Client: The site features a tryptophan beside a patch of leucines and valine. It belongs to an AfsR/SARP family transcriptional regulator from Cellulomonas.

Target: MRYGVLGPVELVTAEGAEPVRGSRQRALLAVLLAHRGALVPRERLIAALWPEGPPPSAEHTLHSHASRVRALVGPDLRAVPGGYRLDPQDLDADRFDRAVREAARAAQEAAAVLTDALALWRGPAFGAEADLPEVQAEAERDRK

Starting minibinder: MSEKQLKLLELAEERAEAIMDEIIKGFRKVGEFFAENPNITEEEKEEILKKLKKRYKEGIDEIKKIMEEAEEEIKKQ

Predicted complex (target, then binder):
Amino acid sequence: MRYGVLGPVELVTAEGAEPVRGSRQRALLAVLLAHRGALVPRERLIAALWPEGPPPSAEHTLHSHASRVRALVGPDLRAVPGGYRLDPQDLDADRFDRAVREAARAAQEAAAVLTDALALWRGPAFGAEADLPEVQAEAERDRK
Amino acid sequence: MSEKQLKLLELAEERAEAIMDEIIKGFRKVGEFFAENPNITEEEKEEILKKLKKRYKEGIDEIKKIMEEAEEEIKKQ
């Protein structure tokens, strides 16, 4: 499974890139990918999914959305004490940063490496989810 | 390697990493800009890429200088 956040959030398989269709599921993925490898507390996920206020059974509804996301991404999504963690094996943002770092060591091939890395971009990082409070710090790396 | 030598190396590495982070930010800005502006001319694209490549080389050269100066200072210890 490959993940794309250098544009609208997407999942990439051998069959191609697929957008995440559910807005709640896309927001959940965006927050978890912005904090990849780290625990995101349930409270913060609930706040991100329902910025105007949670429904009465927010934790149950979050669990339902997380279950649907896990059906898409498998074991990369883990329920852990206090919340959730996503551990992507392949993320375009990580590939981009690594390509820029590695171009310094590949002197003769640097221009080609950097040009290929720039092509990973499909739009503003995180697309529609860039304005979520839990995503903004990662998405804003590009504003300055 | 002494404790003082390790400290000199750590400081040099922190400075080099900060420069690399600024390089990455610049590349991210260009990548996003190209994706948001698909109708820019090839001439405009080449001009942006030329400036980006120049800044990349300047940043890499500064990183090399920092690491070389740290190595020289360590030898004096």

Consultant: Every structure and binding verdict here is a prediction from a modelled interface, not a measurement. Changes are always to the binder, and the partners we name, such as Trp121, are the target's. Each design builds on the incumbent, the best so far.

Client: Estimate the effect of D21L+L49F+Y56F. Asp21 in helix 1 pairs with Arg101. In helix 2, Leu49 grazes Leu118, while Tyr56 hydrogen-bonds to the Val100 and Ala104 backbone.

Consultant: It likely impairs binding severely, leaving no reliable pose. Phenylalanine lacks the hydroxyl for those hydrogen bonds, one possible cause.

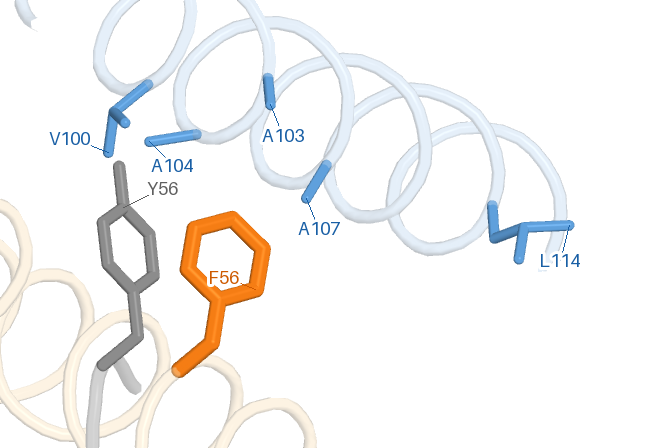
Y56F near target Val100, Ala104 and Leu114, with the old side chain gray, the new orange and target residues blue. In every panel, a dashed line is a polar contact in that particular model; the description keeps to bonds found in a majority of the models.

Client: Is R28E+I60L worse than the incumbent? Arg28 lies against Phe96 and Trp121 and pairs with Asp97 and Asp142; Ile60 touches Ala104.

Consultant: Yes, far worse in the prediction, with no settled placement. Glutamate may be repelled by both aspartates.

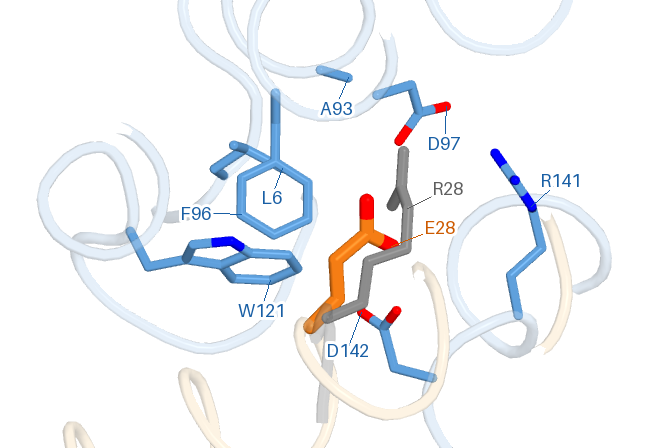
R28E laid onto the earlier pose, near target Asp97, Trp121 and Asp142.

Client: Tighter or looser after A18V+E32R? Ala18 has no steady partner; Glu32 rests on Trp121 and Pro124.

Consultant: Neither, really, as modelled, so the incumbent stays. Arg32 keeps that packing and gains a salt bridge to Asp142, but Arg28 loses its own, so the trade may cancel out.

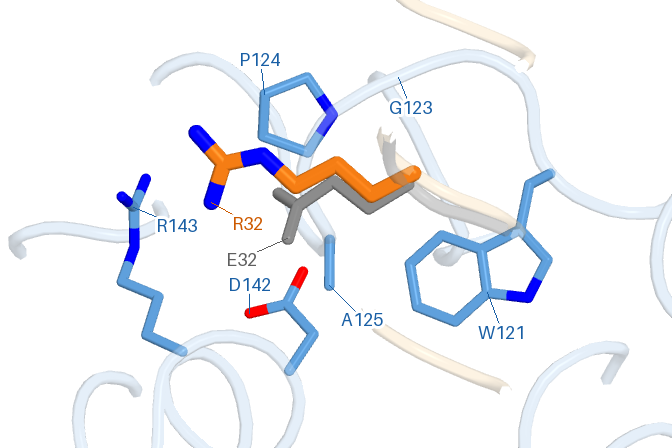
E32R near target Trp121, Pro124 and Asp142.

Client: Is it a worse binder after G31I+E32F+E36I? Gly31 skims Leu118 and Trp121, and both glutamates touch Pro124.

Consultant: Yes, it is expected to bind far worse, and its position is uncertain. There may be no room for isoleucine where glycine sat.

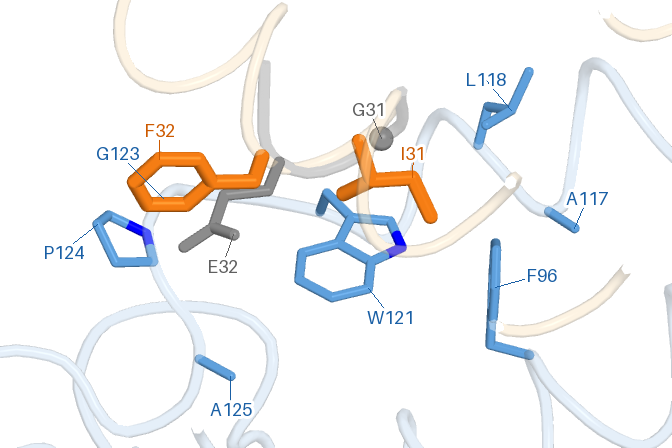
E32F+G31I laid onto the earlier pose, near target Leu118, Trp121 and Pro124.

Client: Estimate Q5K+M20L+R55Q. Only Met20 has a steady partner, Arg101.

Consultant: It likely impairs binding greatly, with no convincing complex. Branched leucine may fit Arg101 less well than flexible methionine, though the other changes could matter.

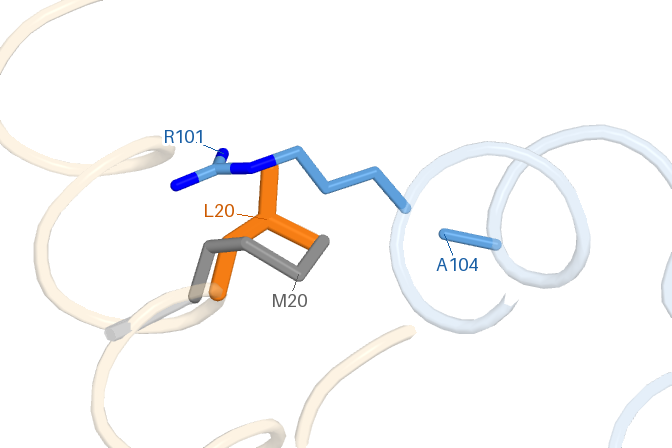
M20L near target Arg101 and Ala104.

Client: Is D21Q+R28Q+K29H+E32R worse? Asp21 and Arg28 make salt bridges, Lys29 touches Asp142 and bonds to the Lys144 backbone, and Glu32 meets Trp121.

Consultant: Yes, the prediction is far worse and gives no dependable pose. Removing several polar links together could explain it.

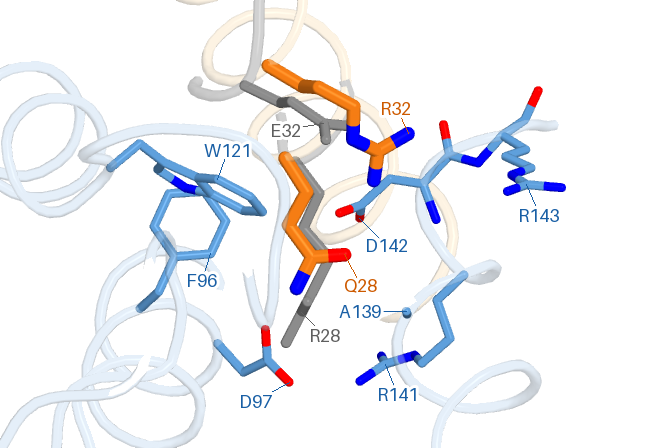
R28Q+E32R laid onto the earlier pose, near target Asp97, Trp121 and Asp142.

Client: Tighter or looser after E17L+F27Y+R28D? Glu17 pairs with Arg101, Arg28 with the aspartates, and Phe27 nestles among Phe96, Val100, Leu114 and Leu118.

Consultant: Much looser, by prediction, without a clear docking. The changes remove salt bridges and bring a hydroxyl to an oily patch; either could be costly.

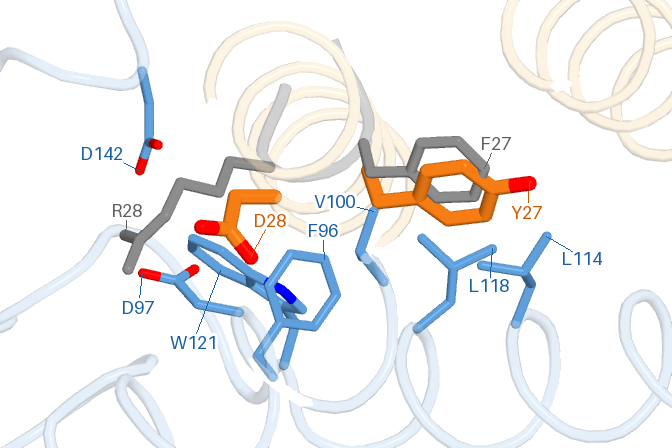
F27Y+R28D laid onto the earlier pose, near target Phe96, Asp97 and Leu118.

Client: Is it a worse binder after R28Y+K29H? Both old residues touch Asp142, and Lys29 also holds Lys144.

Consultant: Yes, predicted binding is worse. Tyr28 still packs against Phe96 and Trp121 and hydrogen-bonds to Arg141, but the salt bridges are gone and His29 only brushes Asp142. Packing apparently cannot make up for those losses.

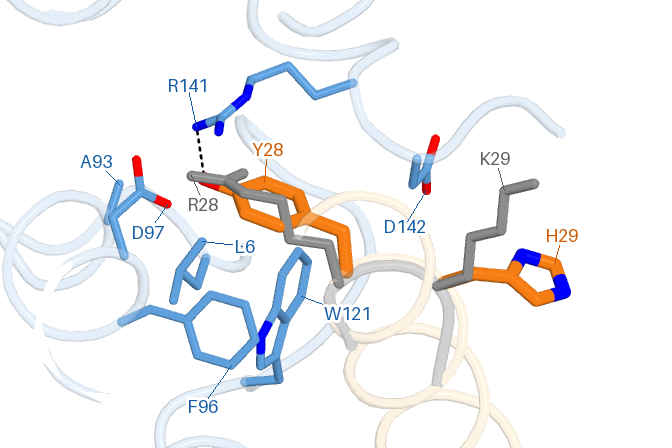
R28Y+K29H near target Phe96, Trp121, Arg141 and Asp142.

Client: Estimate E17A+F27Y, at the Arg101 salt bridge and the oily patch.

Consultant: It likely impairs binding sharply, and no trustworthy pose emerges. Arg28 is untouched this time, so the missing acid, the added hydroxyl or both seem enough.

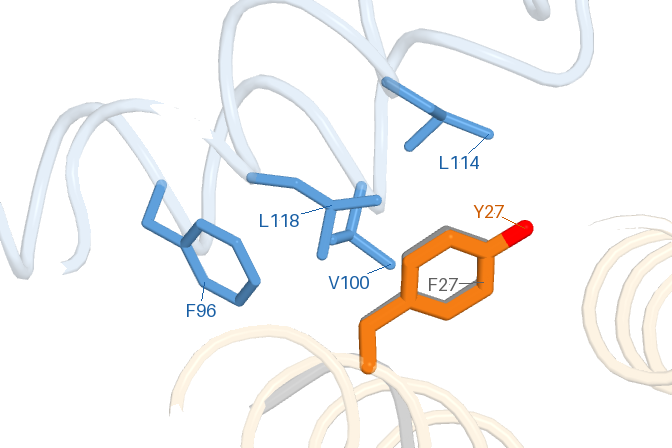
F27Y near target Phe96, Val100, Leu114 and Leu118.

Client: Is L11E+D21L+E32R worse? Leu11 has no steady partner, Asp21 pairs with Arg101, and Glu32 lies on Trp121 and Pro124.

Consultant: No, it is predicted to be better and becomes the incumbent. Leu21 hardly reaches Arg101, so that salt bridge seems dispensable. Arg32 takes over the Asp142 bridge, Arg28 settles against Arg141, and Tyr56 adds packing on Val100. E32R brought no gain alongside A18V, so the contacts leave this improvement unexplained.

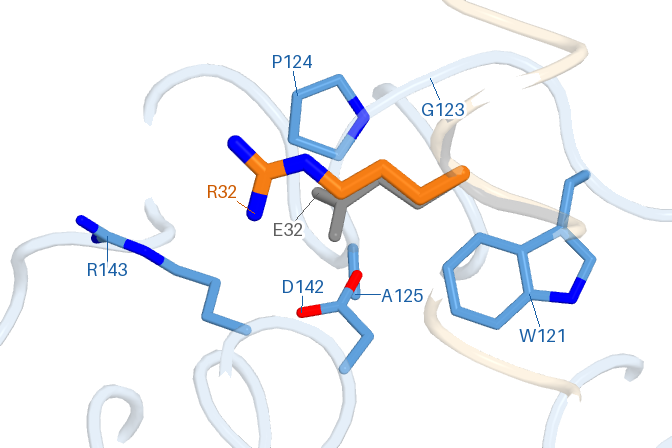
E32R near target Trp121, Asp142 and Arg143.

Client: Tighter or looser after M20A+I24W+G31E? Met20 touches Arg101, Ile24 sits on Asp97, Val100 and Arg101, and Gly31 passes close to Trp121.

Consultant: Far looser in the model, with no firm placement. Tryptophan and glutamate may crowd the interface while alanine leaves a gap.

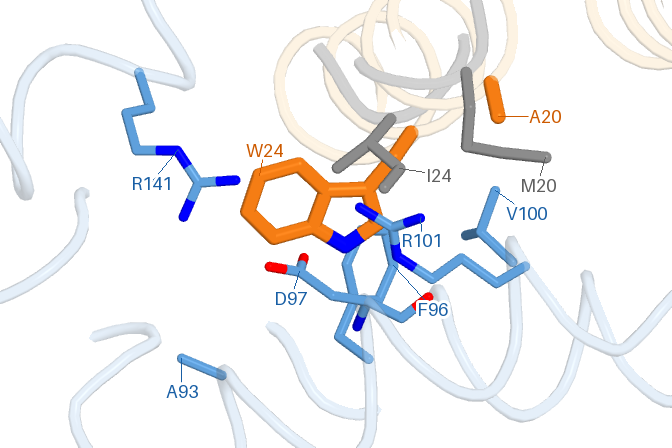
I24W+M20A laid onto the earlier pose, near target Asp97, Val100 and Arg101.

Client: Is it a worse binder after L49F+D61K? In helix 2, Leu49 just reaches Leu118 and Asp61 has no steady partner.

Consultant: No, it is expected to bind better, and both changes carry forward. Phe49 spans Ala111, Leu114 and Leu118, probably covering more nonpolar surface, while Lys61 finds no partner. With D21L and L49F both accepted, Y56F becomes the main suspect in the first design.

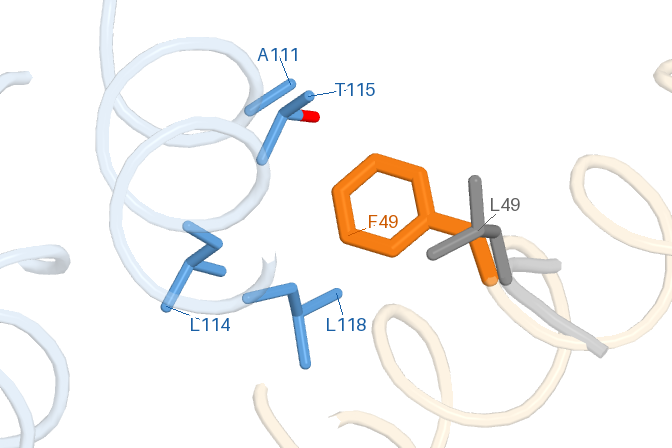
L49F near target Ala111, Leu114 and Leu118.

Client: Estimate E17L+K25P+R28Y. Glu17 pairs with Arg101, Lys25 touches Lys144, and Arg28 lies against Phe96, Trp121, Arg141 and Asp142.

Consultant: It likely impairs binding heavily, leaving the pose unresolved. Beyond the lost contacts, proline may kink helix 1.

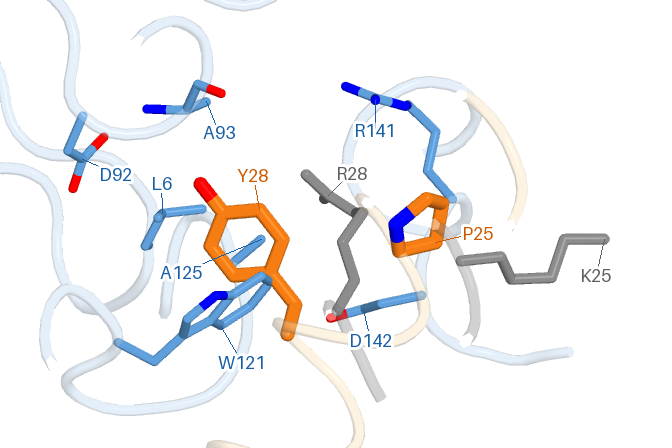
R28Y+K25P laid onto the earlier pose, near target Trp121, Arg141 and Asp142.

Client: Is A18V+G26S+K53M+I60V worse? Ala18 and Gly26 lack steady partners; in helix 2, Lys53 grazes Ala111 and Ile60 meets Ala104.

Consultant: No, the prediction is better, making this the incumbent. Met53 packs against Ala111 and Leu114, and Val60 keeps Ala104. An uncharged chain plausibly suits that surface better than lysine, though no change is tested alone.

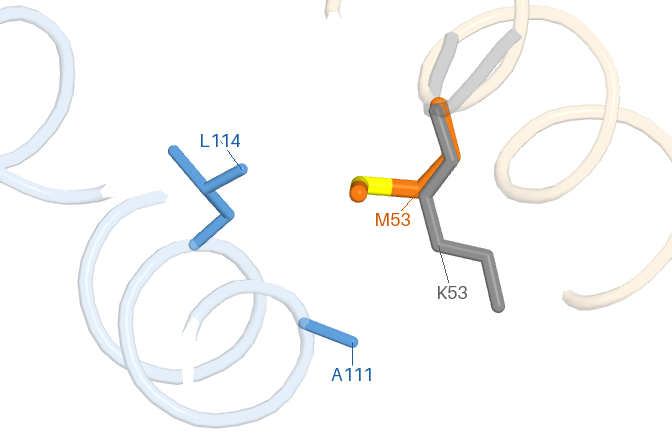
K53M near target Ala111 and Leu114.

Client: Tighter or looser after M20L+I24F+K25R+R32P? Met20 and Ile24 lean on Arg101, Lys25 skims the Arg141 loop, and Arg32 pairs with Asp142.

Consultant: Much looser, as computed, with no credible pose. Proline removes a salt bridge and may distort the helix, and phenylalanine may be too bulky.

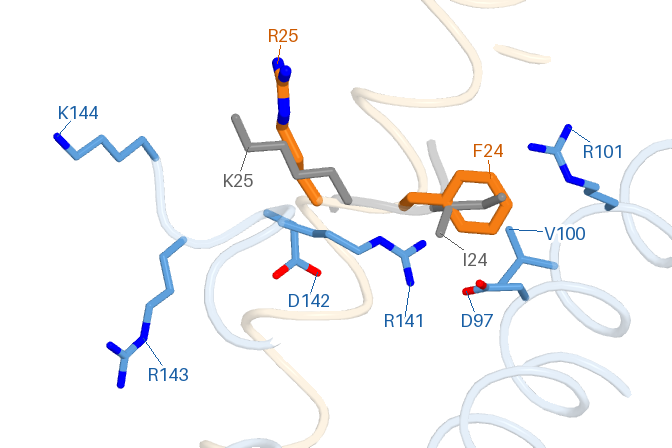
I24F+K25R near target Val100, Arg101 and Arg141.

Client: Is it a worse binder after R28N+Y56R? Arg28 sits against Phe96 and Trp121; Tyr56 grips the stretch from Val100 to Ala104 and touches Leu114.

Consultant: Yes, it is predicted to bind far worse, in a different pose. Asn28 only grazes Trp121, Ala139 and Glu140, while Arg56 bonds to the Leu118 and Trp121 backbone. The old residues probably helped fix the orientation.

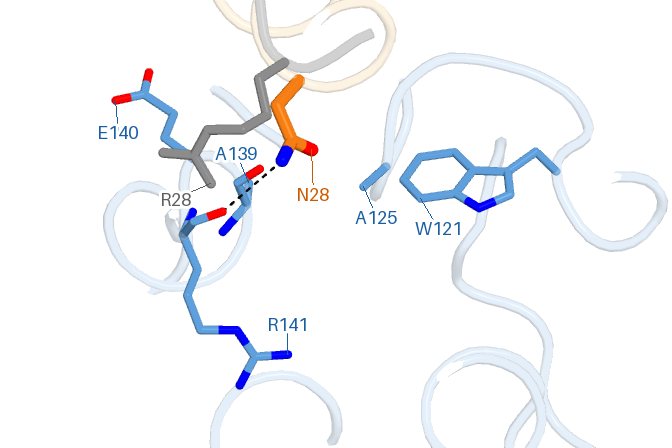
R28N with the old binder laid onto the new pose, near target Trp121, Ala139 and Glu140.

Client: Estimate M20G+F27D+R32G+F34I. Met20 touches Arg101, Phe27 fills the oily patch, Arg32 covers Trp121, and Phe34 brushes Leu118.

Consultant: It likely impairs binding drastically, with no secure docking. Aspartate is a poor match for nonpolar neighbors, and glycines can loosen a helix.

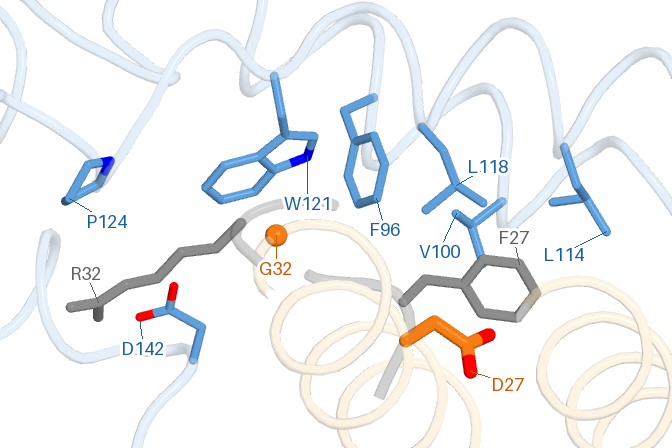
F27D+R32G laid onto the earlier pose, near target Phe96, Leu118 and Trp121.

Client: Is L21M+K25E+R28K+A35R worse? Leu21 and Lys25 make only glancing contact, Arg28 lies against Trp121, and Ala35 meets Trp121 and Arg122.

Consultant: Yes, far worse by prediction, and the placement is unclear. Lysine keeps the charge but lacks arginine's flat end, and Arg35 may crowd or repel Arg122.

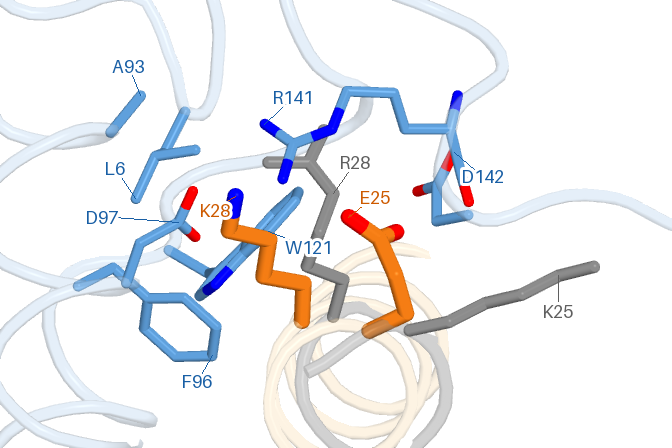
R28K+K25E laid onto the earlier pose, near target Phe96, Trp121 and Asp142.

Client: Tighter or looser after K25D+R28Q+Y56L? Lys25 skirts the Arg141 loop, Arg28 packs by Trp121, and Tyr56 bonds to the target's backbone.

Consultant: Far looser in the prediction, without a reliable pose. Leucine cannot make those hydrogen bonds, and glutamine may cover less of the aromatic surface.

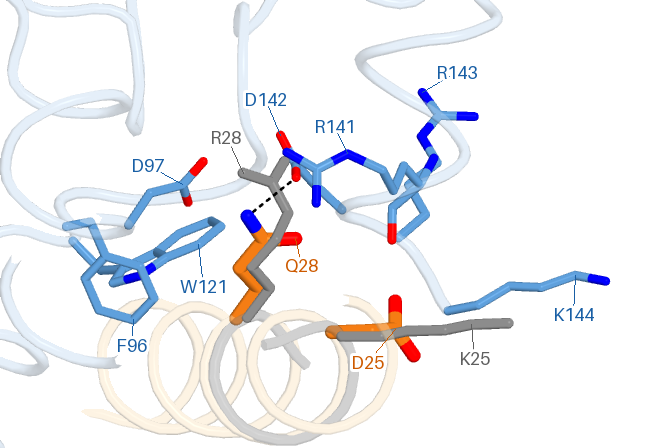
R28Q+K25D near target Phe96, Trp121 and Arg141.

Client: Which design is best overall, and what does this target want?

Consultant: The best carries L11E+A18V+D21L+G26S+E32R+L49F+K53M+I60V+D61K. Its predicted binding is far better than the start's, with a confidently modelled interface.

Final design: MSEKQLKLLEEAEERAEVIMLEIIKSFRKVGRFFAENPNITEEEKEEIFKKLMKRYKEGVKEIKKIMEEAEEEIKKQ

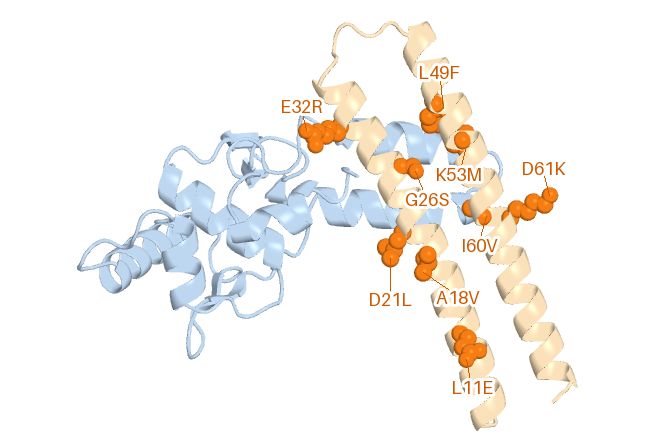
The final complex, with the target pale blue, the binder pale orange and side chains that differ from the start as orange spheres.

Consultant: The predictions favor nonpolar cover for the target's Val100, Ala111, Leu114 and Leu118, supplied by the binder's Phe27, Val30, Phe49, Leu52 and Met53. They favor tyrosine at 56 for packing and backbone hydrogen bonds, and Glu17, Met20 and Ile24 around the target's Arg101. Near Trp121 and Asp142, they favor arginine at 28, accept it at 32, and retain Lys29 and small residues at 31 and 35.

They disfavor polar groups at 27, bulky rings at 24, and prolines or added glycines in helix 1. Every design replacing Arg28 or Tyr56 fares worse, though changes always come in groups, so each position's role remains an inference.